Ranking minibinder variants against a LuxR-type helix-turn-helix protein

The starting design was a helical minibinder of 83 residues that sat with its second and third helices against an HTH luxR-type domain-containing protein. Every structure and outcome described here was computed, and none was measured in an experiment.

Target sequence: MLTIFSHNHFFKKAMRLKINDIKAVRKANLVDLCLTRYSSSSHAQFHFLINSFEMKKNFVCFKVEGNIICLINKRRTAHIASIIARVTDGIPVGEDITLTEREFQYIFIMKFNVLAKDYPELLGISPKAYSNYKRRLIDKFGFNSFHALLALSNYLHAFSLIDKFTPD

Starting design: SPVTPEEIREIRDKGRALRRAADEIERSGDPRPYADLRRQLDLLIDMANRLVDKDYPFALRAMKIALRIFTRLQRLAERLARQ

In silico complex, binder last:
């Protein structure tokens, strides 16, 4: 079953038309990635995140605790049904990346609104090292800005995908 | 080296003590002036508790920052009490 998450009615309609012929897939979310909060009651193994912010890459996929997340450039959705089918069958569509535990920690803390000056101390690194690491993360996902990374963090938190930092 | 049960308890006890002390400050008057600092304090304590058994140095740093936030809460309360 495929669930579409978006506050944009035209996005939902366009995506439903493009995926109308998809046979039942494993539980999957198709998401209009944004900064807004998500009301989550859906568990899924596959997460297709249409990036509303500019991306330098067409597709970026990674794993989190057995879940597969595929970031999709908003300009590359013409064949979204084929992309979903390939990813759910384990066929690569773009770059597969692996995140380190430290990279997950950075993504985890971005949701918390502590003072920006405290993030380097929290992570045990210099302010310059923090700035460089933040830029490296943005580049690793092919994002053009911190806003896309924050939107990704918000999604991962809302759907309990970054659970190794959450007790029971 | 692995974190000890005593180290975990110390972090959790400090977090509870800070929450209790913040509750006392807020109970004595209007809680609205403290809201942003309290949110930051609670988030830092939550991060420390979630990670104390997985990344103890991180939990220590989170609690150190939490103590600074609490000190700012105390200073704000002292200023408001002079009025």

On the binder's second helix, L43 lay against the target's F112, and M47 reached F108, F112 and L122. Residues numbered above 100 always belong to the target. Further along, the binder's R50 and L51 rested on F165, with R50 also touching P167, and its loop residue D55 hydrogen-bonded to Q105.

On the third helix, F58 met I109 and L122, while R61 hydrogen-bonded to the backbone of E121 and L122. I65 lay across D118, E121 and L122, and R68 formed salt bridges with D118 and E121. Each mutant was built on, and compared with, the current lead, which at first was this design.

The first mutant changed M to R at position 47 and was a far poorer predicted binder. Methionine had filled a hydrophobic patch formed by F108, F112 and L122, and with arginine no reliable bound arrangement emerged. Burying a charge among those side chains was probably too costly.

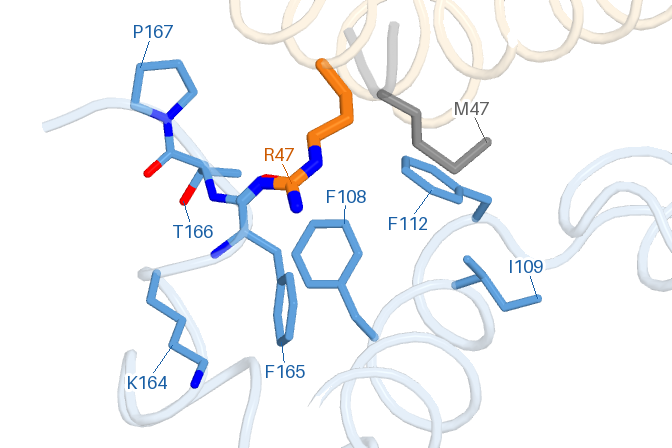
M to R at position 47 near target F108, I109, F112 and F165, with the old side chain in gray, the new one in orange and the target's residues in blue. In every panel, a dashed line is a polar contact in that particular model; the text goes by what most predictions agree on, which may be fewer bonds.

Pairing Q to R at position 40 with L to H at position 44 left predicted binding about the same. Both original residues had only grazed the target around V114. The new arginine leaned on L115, while the histidine stayed peripheral. Elsewhere on the binder, M47 picked up I109 and V114, L51 traded F165 for F108, and R68 lost its salt bridge to D118. These shifts may have balanced out, and neither substitution was kept.

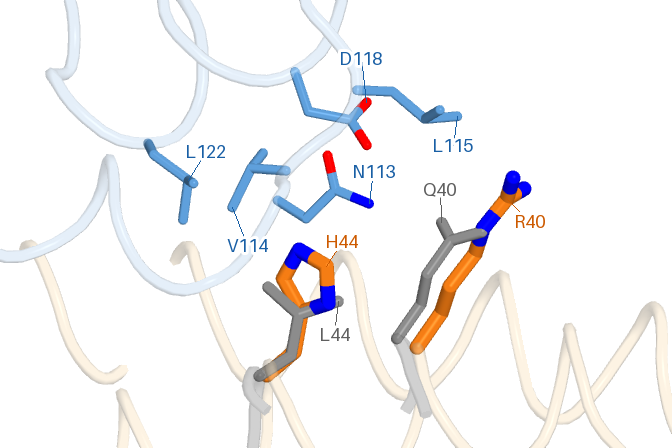
Q to R at position 40 and L to H at position 44, with target N113, V114, L115, D118 and L122.

Changing I to R at position 65 brought a large predicted loss. Isoleucine had fitted against D118, E121 and L122, whereas the mutant could not be placed with confidence. Nearby acids might seem to invite a positive charge, but this spot apparently suited a compact hydrophobic side chain that could cover L122.

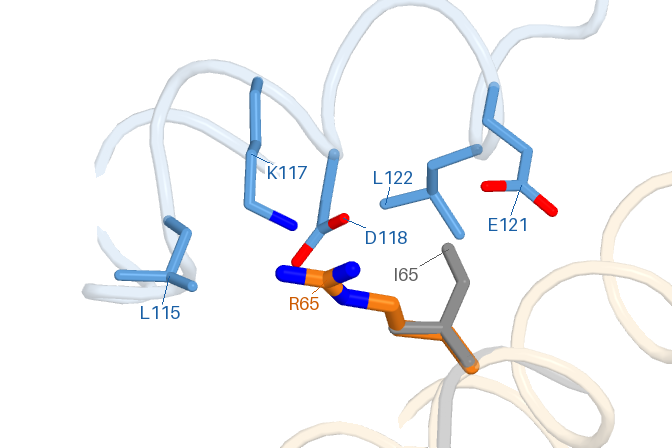
I to R at position 65, laid onto the earlier design's pose beside target D118, E121 and L122.

A mutant carrying L to M at position 43 and R to F at position 68 underperformed badly in silico. The leucine had touched F112, and the arginine had paired with D118 and E121. No dependable pose remained. Phenylalanine cannot form a salt bridge, which offered a likely cause, though the two substitutions were not separated.

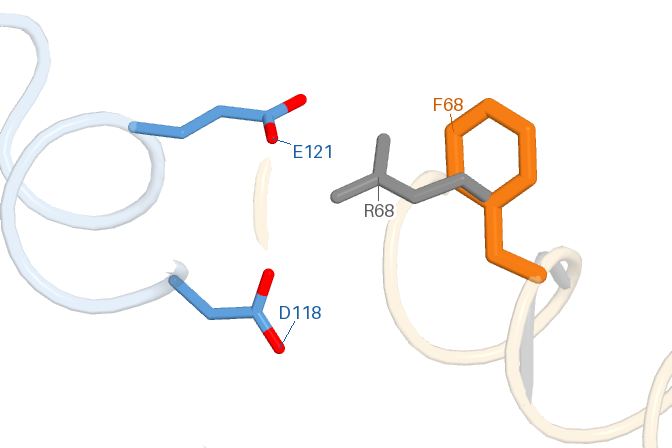
R to F at position 68, overlaid on the earlier design's pose with target D118 and E121.

Combining A to V at position 62 with R to S at position 68 gave a poorer predicted binder. Alanine had only brushed L122, and the mutant's placement was too uncertain to show what valine did there. Serine is short and neutral, so it probably could not replace arginine at D118 and E121, but either substitution could have contributed.

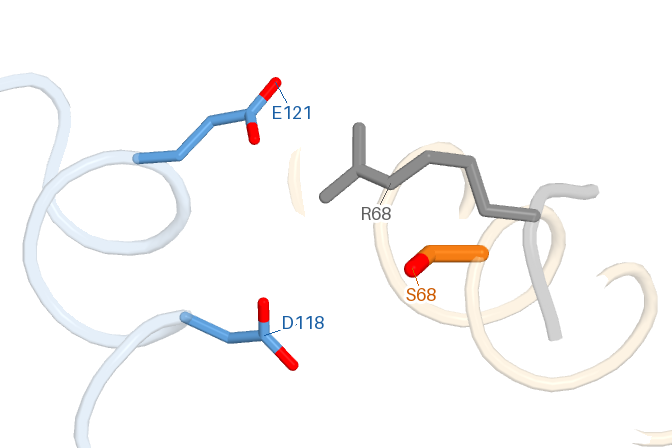
R to S at position 68, with target D118 and E121.

The substitution of R to L at position 61 produced a predicted loss. Arginine had lain against L122 and G124 and donated hydrogen bonds to the backbone of E121 and L122, near the end of a target helix. Carbonyl oxygens at helix ends are often free to accept such bonds. A leucine side chain cannot supply them, which may explain why no convincing complex was modelled.

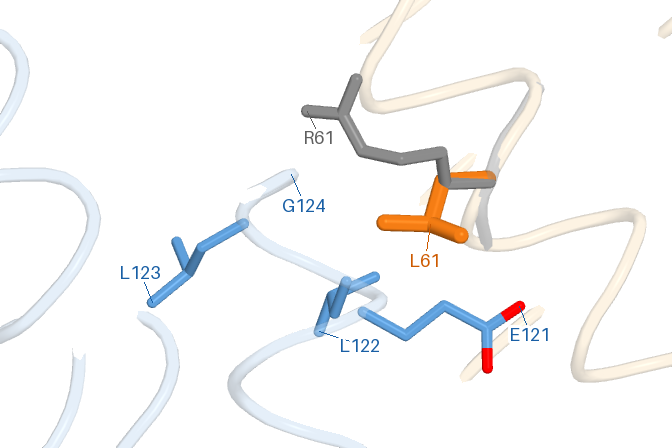
R to L at position 61, set on the earlier design's pose with target E121, L122, L123 and G124.

Changing R to A at position 68, with nothing else altered, made a far poorer predicted binder. Alanine removed the charged group that had reached D118 and E121, and the binder's position became uncertain. This isolated position 68 and suggested that its charge pairing helped anchor the third helix.

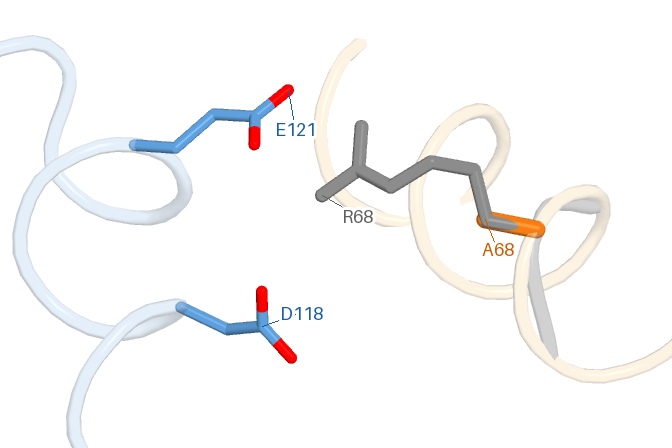
R to A at position 68, laid onto the earlier design's pose next to target D118 and E121.

With F to R at position 58 and R to Y at position 68, the next mutant underperformed in silico. It put a charge where phenylalanine had covered the hydrophobic I109 and L122, and a neutral ring where arginine had met the acids. Both were plausible mismatches, and there was no trustworthy structure to help tell their effects apart.

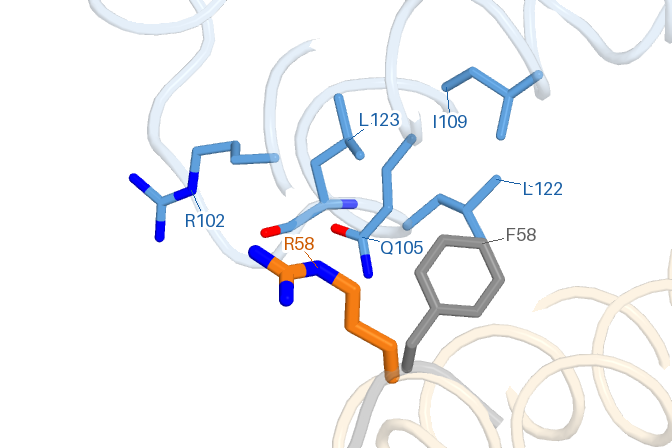
F to R at position 58, overlaid on the earlier design's pose among target R102, Q105, I109, L122 and L123.

On its own, R to N at position 68 caused a large predicted loss. The salt bridges to D118 and E121 were no longer possible, and no clear binding mode took their place. Asparagine can donate hydrogen bonds, so polarity alone seemed insufficient without arginine's reach and charge.

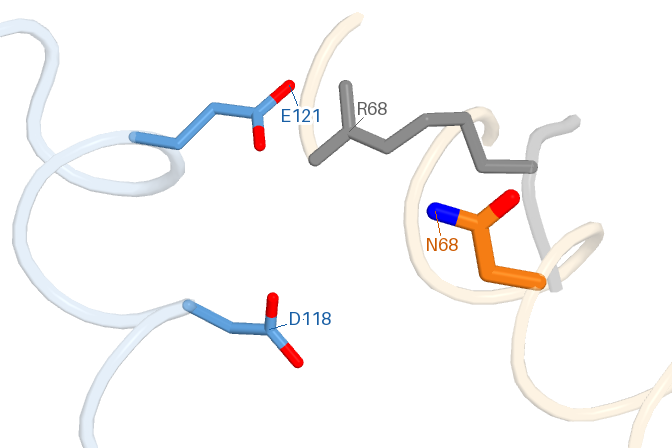
R to N at position 68, shown with target D118 and E121.

Q to R at position 40 together with R to V at position 68 yielded a much poorer predicted binder. Glutamine had skimmed N113, V114 and L115, but the mutant's contacts could not be read reliably. Because arginine at 40 had been tolerated in an earlier pairing, the missing charge opposite D118 and E121 was the likelier cause. The starting design remained the current lead.

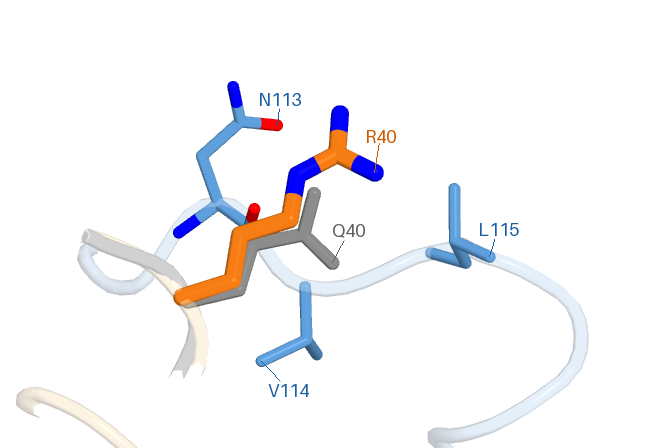
Q to R at position 40, set on the earlier design's pose near target N113, V114 and L115.

The mutant with L to G at position 43 and L to V at position 51 outperformed the current lead by a wide margin in silico. Glycine gave up most of leucine's contact with F112, while valine kept F165 and added F108. The binder's M47 also reached I109, and its R50 gained a hydrogen bond to H157. Smaller side chains may have let the second helix settle better against the aromatic patch, although neither substitution could be credited alone. Both were carried forward in the new lead.

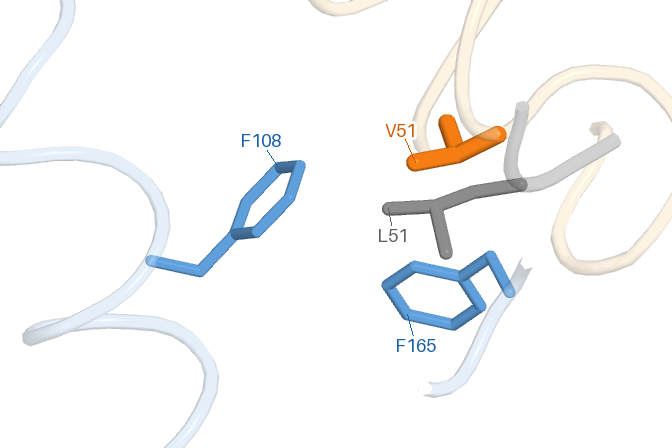
L to V at position 51, with target F108 and F165.

On that background, R to Q at position 50 gave a large predicted gain. In the current lead, arginine had rested on F108 and F112, hydrogen-bonded to H157 and formed a salt bridge with D163. Glutamine kept only the contacts with the rings, and the binder's M47 and V51 drew away from F108. The contacts did not explain the gain, though a neutral side chain might be easier to accommodate beside those rings. This mutant became the current lead.

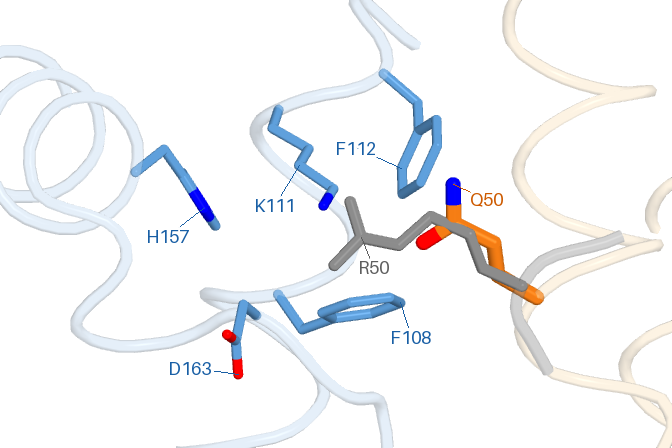
R to Q at position 50, among target F108, K111, F112, H157 and D163.

Changing D to Y at position 46 resulted in a poorer predicted binder. Aspartate had sat against F112, whereas tyrosine lay on F108. The binder's Q50 lost F108 and F112, and its M47 lost L122, although L44 picked up that leucine. The binder's R39 gained F112 but came close to the target's R37, a like charge. The bulky ring seemed to have displaced useful neighbours, and it was not kept.

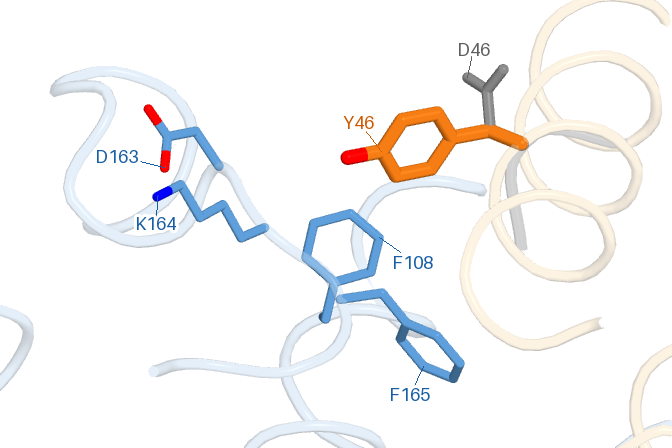
D to Y at position 46, with the old binder laid onto the new pose beside target F108, D163, K164 and F165.

M to F at position 47 plus A to I at position 62 led to a predicted loss. Phenylalanine kept methionine's I109 and F112 and added F108 and F165, but left L122, which the new isoleucine now pressed against. The binder's Q40 swapped L115 for a hydrogen bond to the backbone of N113, and its L44 gained F112 and V114. Meanwhile its D46 came off F112, and Q50 came off F108. The combined bulk may have disturbed the fit despite the new contacts, and the current lead stood.

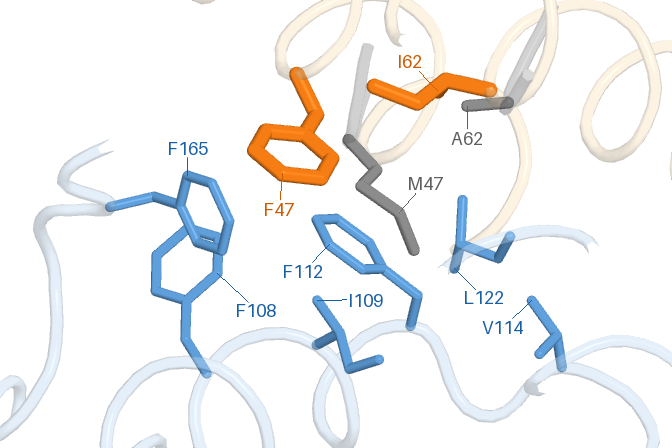
M to F at position 47 and A to I at position 62, with target F108, I109, F112, V114, L122 and F165.

A mutant with R to H at position 39 and I to K at position 65 underperformed severely in silico. The arginine had only just reached N113, and histidine made no consistent contact. Lysine formed salt bridges with D118 and E121, but isoleucine's contact with L122 disappeared and the binder shifted on the target. Taken with the earlier arginine at 65, this suggested that charge could not replace hydrophobic packing there, though an effect of the histidine was not excluded.

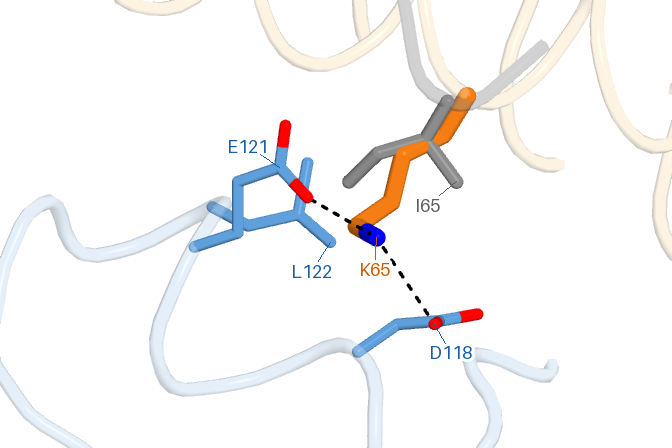
I to K at position 65, with target D118, E121 and L122.

The best design overall carried L to G at position 43, R to Q at position 50 and L to V at position 51. It was a far better predicted binder than the start, with a confidently modelled interface, even though its R72 sat near the like-charged K117.

Final design: SPVTPEEIREIRDKGRALRRAADEIERSGDPRPYADLRRQLDGLIDMANQVVDKDYPFALRAMKIALRIFTRLQRLAERLARQ

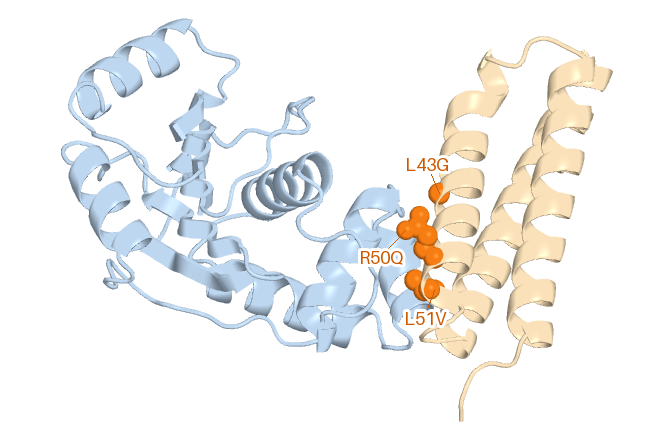
The whole final complex, with the target in pale blue, the binder in pale orange and the side chains that differ from the start as orange spheres.

The predictions favored a binder with a hydrophobic centre, in which M47, F58 and I65 surrounded the target's L122 and extended to I109, F112 and F165. Beside it, they favored arginine at 61 to hydrogen-bond to the backbone of E121 and L122, and arginine at 68 to pair with the acidic patch, where the bridge to E121 persisted in the final design. Facing F108, F112 and F165, they preferred modest, neutral residues: glycine at 43 and valine at 51 as a pair, and glutamine at 50.

The changes to avoid, by the same predictions, were a positive charge at 47 or 65, and possibly at 58, and the removal of arginine from 61 or 68. Extra bulk at 46, or at 47 and 62 together, was also disfavored, even where it created new contacts.